The target is a DUF4440 domain-containing protein.

Target sequence: MEKNSIVTAEIELLTAIRNSDIAVLEKLLHDDLLFNMPDGQTITKEFDLNSYRSGKMKIDSLEASDQIINVIGDSAVVAVTVSLKGAYDNNPINGVLKYIRVWKQFDDNLKVIAGSCVQLA

Starting nanobody, numbered sequentially along the chain: QLQLVESGGGLVQAGGSLRLSCTASGSTYRMGWFRQGPGKEREFVASIYVYDGNTYYVDSVKGRFTISRDNAKNTLYLQMNSLKSEDTAVYYCAAKVNPFGVNFDHWGKGTRVTVSS

Backbone model:
Amino acid sequence: MEKNSIVTAEIELLTAIRNSDIAVLEKLLHDDLLFNMPDGQTITKEFDLNSYRSGKMKIDSLEASDQIINVIGDSAVVAVTVSLKGAYDNNPINGVLKYIRVWKQFDDNLKVIAGSCVQLA
Amino acid sequence: QLQLVESGGGLVQAGGSLRLSCTASGSTYRMGWFRQGPGKEREFVASIYVYDGNTYYVDSVKGRFTISRDNAKNTLYLQMNSLKSEDTAVYYCAAKVNPFGVNFDHWGKGTRVTVSS
């Protein structure tokens, strides 16, 4: 596993989020993914996808900075800061979030298996 | 813009019960009740997550108050039993719409509860 593969996967993930691209999100997210939201709620892949499928989650901008990638065997840990603007059910939302995301190699595919984020602003 | 409208406040004797309601005009990620007593800061009372229905309470109301939600009606409830004079407060409905935030971001105007001894 190379860092450049993770950089590419991270770009693909953020692009899919901006475009509400369900097919790409289903490919990149592992079925057993667990993710902690800033207020402590643990969510699943199905919850995450349903927010995009329903049209409730709309992302207008999503910009990554300060990315750190540690490759650990067939896994990689990503720390990244993300600035977002958008709407949830037509209510404007924004935030600056610091993520940990864990990718794992499954044969020829990289999938997110875990993550969490905290709100910086 | 999300609107939150509370109802159900009133005057009740100690030991009595009241049920508060809050109707939301749109989808929320988390809903809750806060209260502000005379001369006090606003304090958390209870909350419920829309996704999984998990509930949380401040210790002083555990076993006496029950938060619930009717998803079809977009209505939050607070059943208040065994009321005490220290429960006297304006009760505010609150909602968190931004799933990426920590804090409740929308507030109702409140409904007054007075518990007489």

All structures and binding effects here are computed predictions rather than measurements.

## Candidate 1: Tyr49Arg

Let's talk about Tyr49Arg in the binder. It is predicted to hurt binding badly. Tyr49 lies against the target's Asp39 and Gln41, hydrogen-bonding to both the side chain and backbone of Asp39. Arginine could in principle pair with that aspartate, but no reliable complex emerges, so the ring and hydroxyl may matter more than an opposite charge.

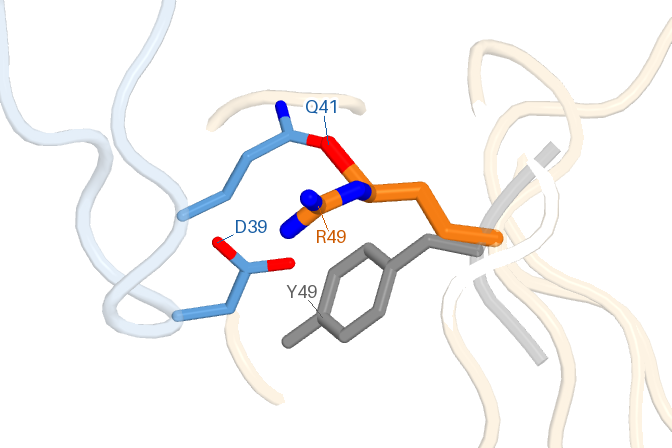
Tyr49Arg beside target Asp39 and Gln41, with the old side chain gray, the new one orange and target residues blue. Throughout, dashed lines are the polar contacts of just the one model drawn; the description keeps to bonds found in a majority of the models.

## Candidate 2: Pro99Met

The sequence containing Pro99Met is predicted to bind far more loosely than the running best, still the starting design. Pro99 rests on the target's Tyr88, while the methionine version cannot be placed with confidence. Proline restricts the backbone, and this loop may depend on that stiffness.

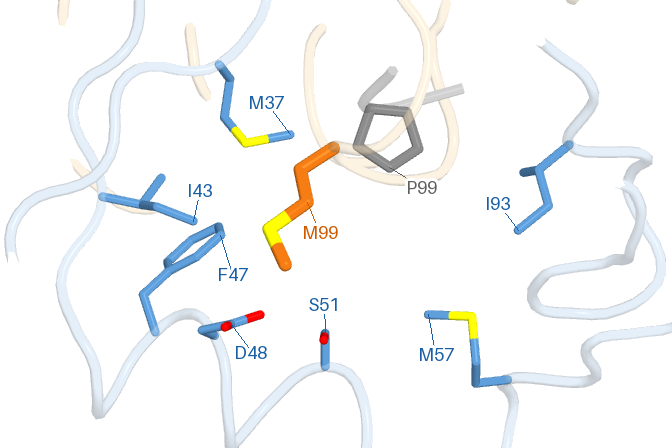
Pro99Met with target Met37, Phe47, Met57 and Ile93.

## Candidate 3: Phe100Leu

Predicted affinity following Phe100Leu turns out lower. Phe100 sits in a hydrophobic patch formed by the target's Met37, Met57, Leu84, Ile93 and Leu97. Leucine reaches only Leu84 and Leu97, which suggests it has suitable chemistry but too little surface.

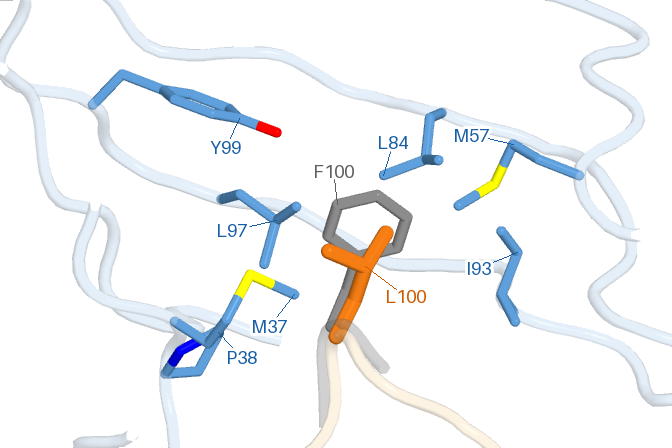
Phe100Leu among target Met37, Met57, Leu84, Ile93 and Leu97.

## Candidate 4: Tyr51Leu

Carrying Tyr51Leu, the nanobody is expected to be a stronger binder than the running best. Tyrosine hydrogen-bonds to the target's Thr44 and touches Phe47. Leucine gives up that bond, keeps Phe47 and adds Ser51 and Lys56.

The smaller side chain may let the binder settle differently. Binder Tyr29 now meets target Tyr88, and binder Asp52 meets Phe47. Binder Ser27 lets go of Lys56 and moves its backbone hydrogen bond from target Asp89 to Asn91. The edit is carried forward.

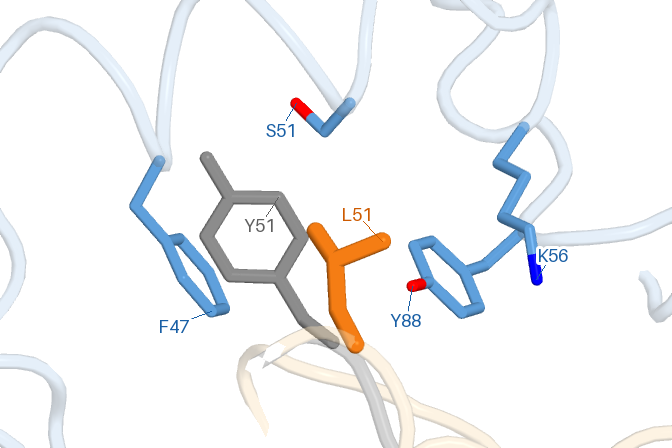
Tyr51Leu near target Phe47, Ser51, Lys56 and Tyr88, with the old binder laid onto the new pose.

## Candidate 5: Pro99Phe

Introduce Pro99Phe and what you get is a steep decline in predicted binding. In the running best, Pro99 nestles against the target's Met57, Tyr88 and Ile93. Phenylalanine trades Tyr88 for Met37 and Pro38, and binder Arg30 loses its salt bridge to target Asp39. The ring seems to gain its contacts by disturbing the wider fit.

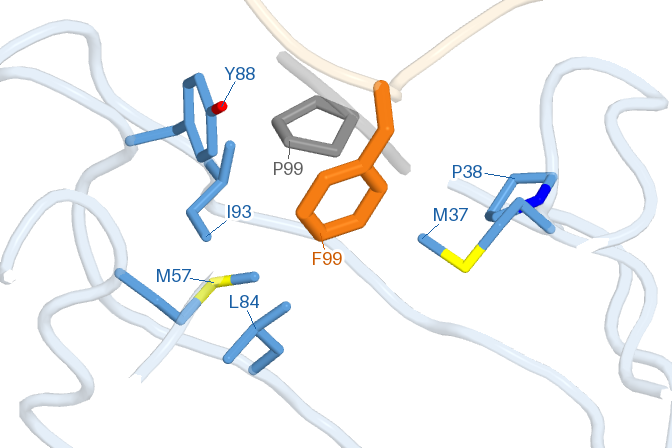
Pro99Phe with target Met37, Pro38, Met57, Tyr88 and Ile93.

## Candidate 6: Phe100Pro

Incorporating Phe100Pro sharply reduces predicted affinity. No dependable bound arrangement is found. Proline probably cannot cover the target's hydrophobic patch as phenylalanine does, and directly after Pro99 it may also distort the binder's loop.

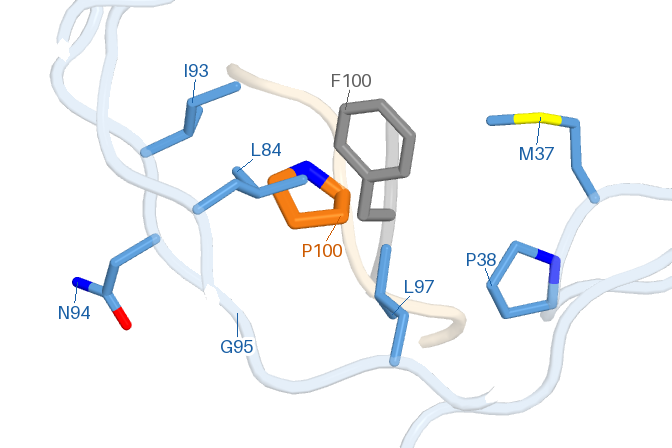
Phe100Pro laid onto the earlier design's pose, near target Met37, Leu84, Ile93 and Leu97.

## Candidate 7: Gly101Tyr

Let's talk about Gly101Tyr. It is predicted to help binding. Glycine only grazes the target's Asp39 and Gln119, whereas tyrosine lies against Gln119 and hydrogen-bonds to Asn94. A ring with a polar tip appears to suit these amide side chains. Binder Lys96 loses its packing against Asp39 but keeps the salt bridge. The edit joins Tyr51Leu in the running best.

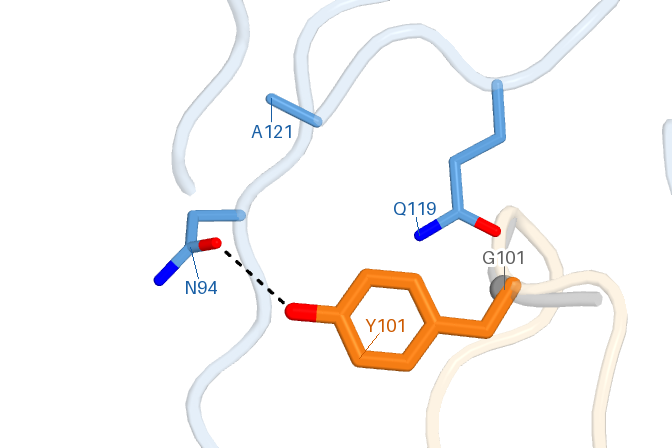
Gly101Tyr with target Asn94, Gln119 and Ala121.

## Candidate 8: Val97Tyr

The sequence containing Val97Tyr is modelled as binding much more loosely. Valine touches the target's Asn91, and tyrosine keeps that contact while adding Ile93. Elsewhere, binder Tyr29 stops packing against target Gln41. The extra bulk may shift the binder, but the contacts don't explain so large a drop.

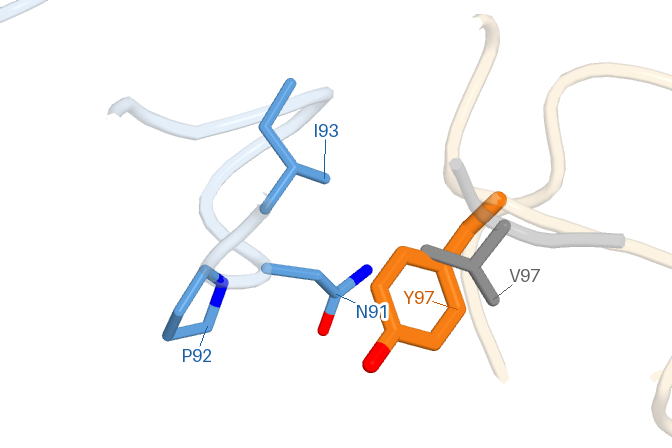
Val97Tyr beside target Asn91, Pro92 and Ile93.

## Candidate 9: Asn98Val

Computed affinity following Asn98Val turns out far lower. Asn98 leans on the target's Ile93 and hydrogen-bonds to the backbone of Asn94. Valine touches Ile93 and Asn91, but its side chain cannot make that bond, which likely helps anchor the loop. Binder Tyr101 also switches its bond from the side chain of Asn94 to the backbone.

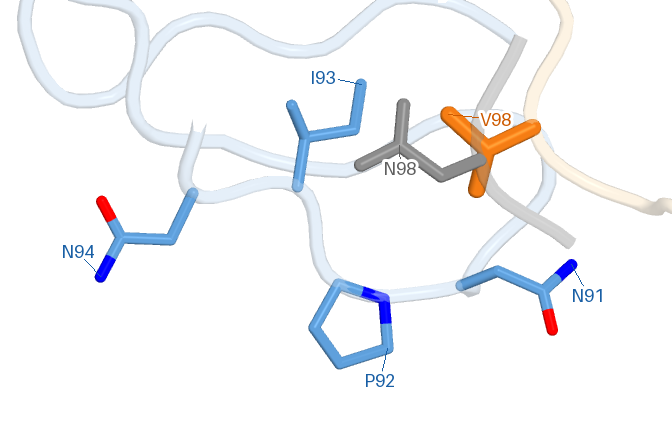
Asn98Val alongside target Asn91, Pro92, Ile93 and Asn94.

## Candidate 10: Ser27Arg

Carrying Ser27Arg, the nanobody is predicted to be a much weaker binder than the running best. Serine hydrogen-bonds to the target's Asp89 and, through its backbone, to Asn91. Arginine replaces those bonds with a salt bridge to Asp89, but brings its positive charge near target Lys56. Repulsion and the lost bonds plausibly outweigh the new pairing.

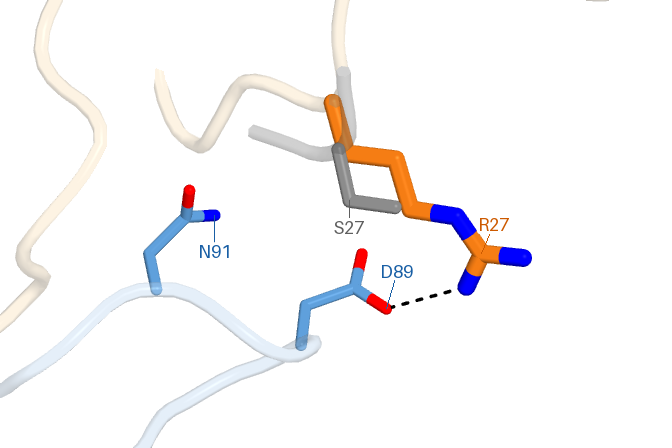
Ser27Arg with target Asp89 and Asn91.

## Candidate 11: Phe100Leu

Introduce Phe100Leu again, now alongside Leu51 and Tyr101, and you get a large decline in computed binding. As before, leucine loses the target's Met37, Met57 and Ile93. This time binder Tyr101 also loses its hydrogen bond to target Asn94, so the phenylalanine may help position its neighbor.

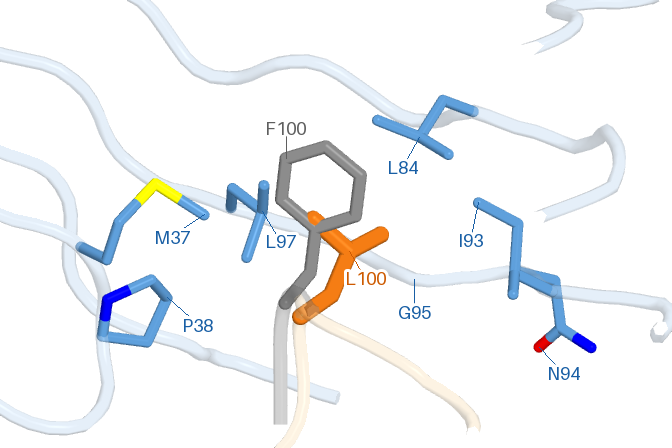
Phe100Leu near target Met37, Leu84, Ile93, Asn94 and Leu97.

## Candidate 12: Val102Leu

Incorporating Val102Leu is expected to reduce affinity greatly. The backbone hydrogen bond to the target's Gln119 survives, but valine's contact with Pro38 disappears, as does the bond from binder Tyr101 to target Asn94. Both side chains are hydrophobic, so valine's compact shape is the likelier requirement.

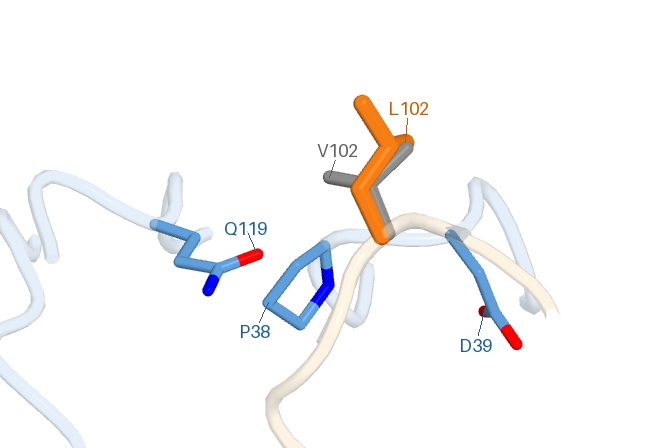
Val102Leu beside target Pro38, Asp39 and Gln119.

## Candidate 13: Pro99Lys

Let's talk about Pro99Lys. It severely hurts predicted binding. Proline's fit against the target's Met57, Tyr88 and Ile93 gives way to an uncertain placement. Lysine presumably loosens the loop while bringing a charge into largely nonpolar surroundings.

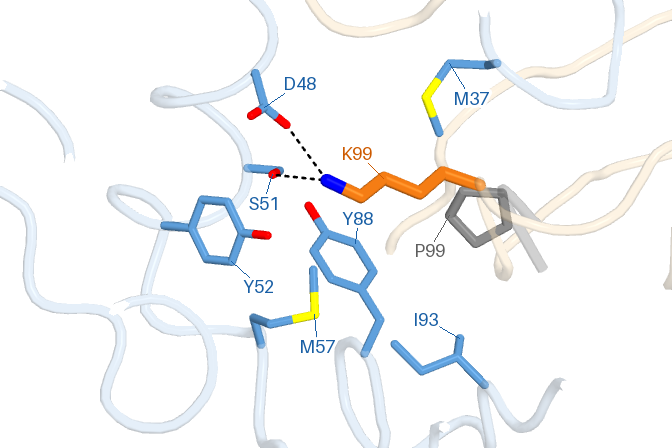
Pro99Lys with target Met37, Asp48, Met57, Tyr88 and Ile93.

## Candidate 14: Tyr101Lys

The sequence containing Tyr101Lys is expected to bind far more loosely. Tyrosine's hydrogen bond to the target's Asn94 is gone, and lysine merely brushes Asp39 and Gln119. Farther off, binder Tyr29 and Leu51 lose target Gln41 and Phe47, respectively. A flexible chain apparently cannot stand in for the ring.

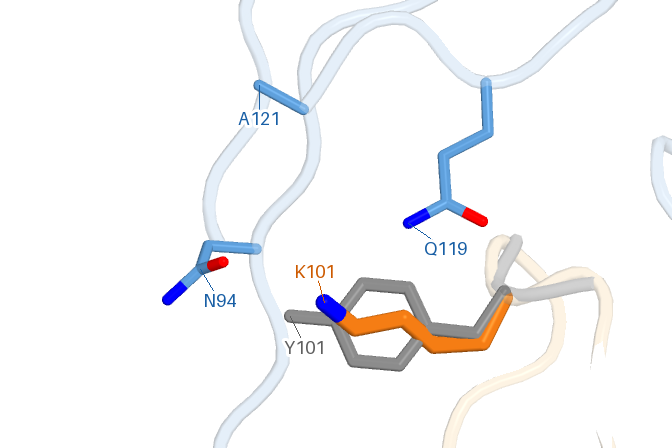
Tyr101Lys near target Asn94, Gln119 and Ala121.

## Candidate 15: Pro99Trp

Modelled affinity following Pro99Trp turns out much lower. Tryptophan keeps proline's partners and adds the target's Met37, Pro38, Leu84 and Leu97. However, binder Arg30 loses its salt bridge to target Asp39, as with Pro99Phe, and binder Leu51 leaves target Lys56. With flexible, charged and aromatic replacements all faring poorly, proline's compact rigidity looks more valuable than added contact.

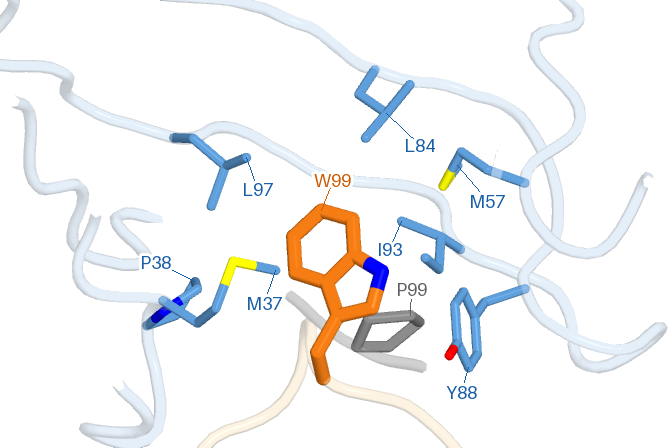
Pro99Trp among target Met37, Pro38, Met57, Leu84, Tyr88, Ile93 and Leu97.

## Candidate 16: Asn98Gly

Carrying Asn98Gly, the nanobody is computed to be a far weaker binder than the running best. Glycine has no side chain to meet the target's Ile93 or bond to the Asn94 backbone, and no convincing complex is obtained. That fits an anchoring role for asparagine, though added flexibility could contribute.

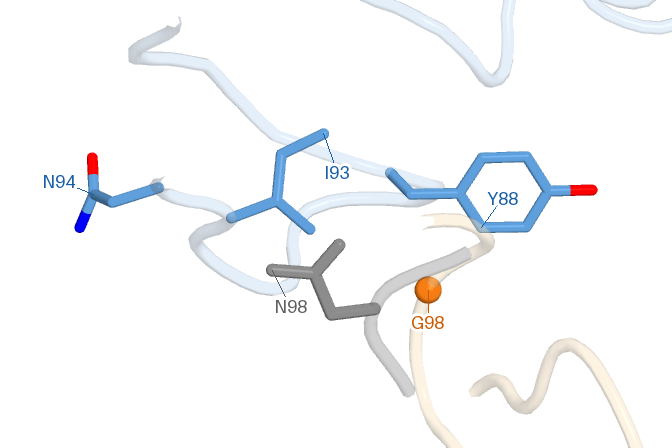
Asn98Gly with target Tyr88, Ile93 and Asn94.

## Candidate 17: Tyr101Trp

Incorporating Tyr101Trp cuts predicted affinity steeply. Tryptophan lacks the hydroxyl that tyrosine can offer the target's Asn94, and it may be too bulky beside Gln119. The binder's placement is too uncertain to check either idea.

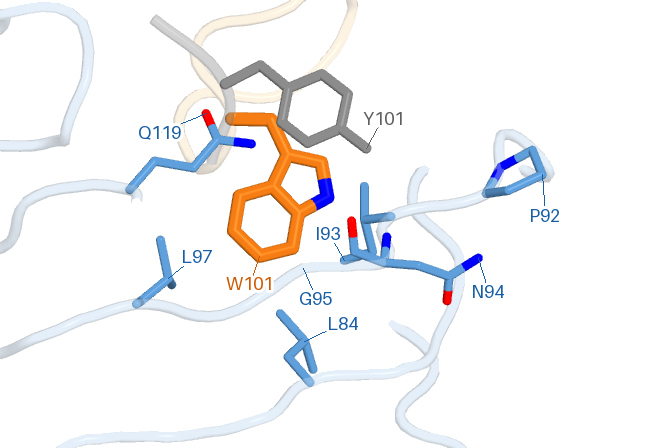
Tyr101Trp near target Ile93, Asn94, Leu97 and Gln119.

## The overall best

The best design carries Tyr51Leu and Gly101Tyr and is predicted to bind far better than the start, with a confidently modelled interface.

Final sequence: QLQLVESGGGLVQAGGSLRLSCTASGSTYRMGWFRQGPGKEREFVASIYVLDGNTYYVDSVKGRFTISRDNAKNTLYLQMNSLKSEDTAVYYCAAKVNPFYVNFDHWGKGTRVTVSS

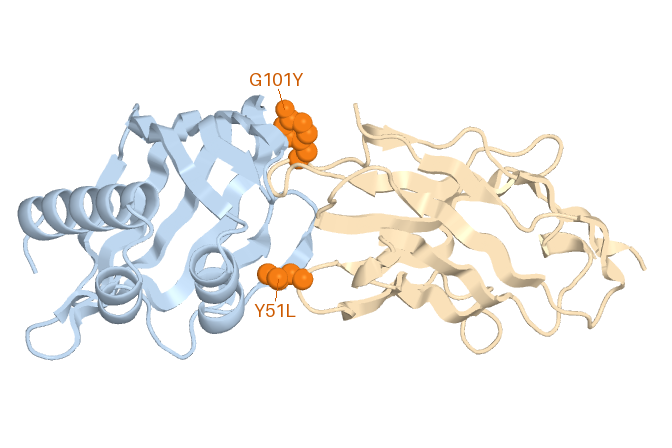
The final complex, with the target pale blue, the binder pale orange and the edited side chains Leu51 and Tyr101 as orange spheres.

The predictions favor a binder loop that closely fits the target's hydrophobic patch and hydrogen-bonds around its edge. Phe100 supplies the broad nonpolar ring, Pro99 the rigidity, and Asn98 an amide for the backbone of target Asn94. Position 101 does best with tyrosine, which reaches both Asn94 and Gln119, while compact valines suit 97 and 102.

Outside that loop, the predictions prefer leucine to tyrosine at 51, against target Phe47 and Lys56, and a small polar serine at 27, beside target Asp89. They also favor keeping the binder's Tyr49, Arg30 and Lys96 around target Asp39, and its Tyr29 against target Gln41, though of these only Tyr49 is tested by an edit.

Going by these predictions, avoid replacing Pro99 or Asn98, shrinking Phe100, enlarging the valines, or adding a positive charge just because an aspartate is nearby. Extra contacts at one position can come with weaker predicted binding overall, so check what the rest of the interface gives up.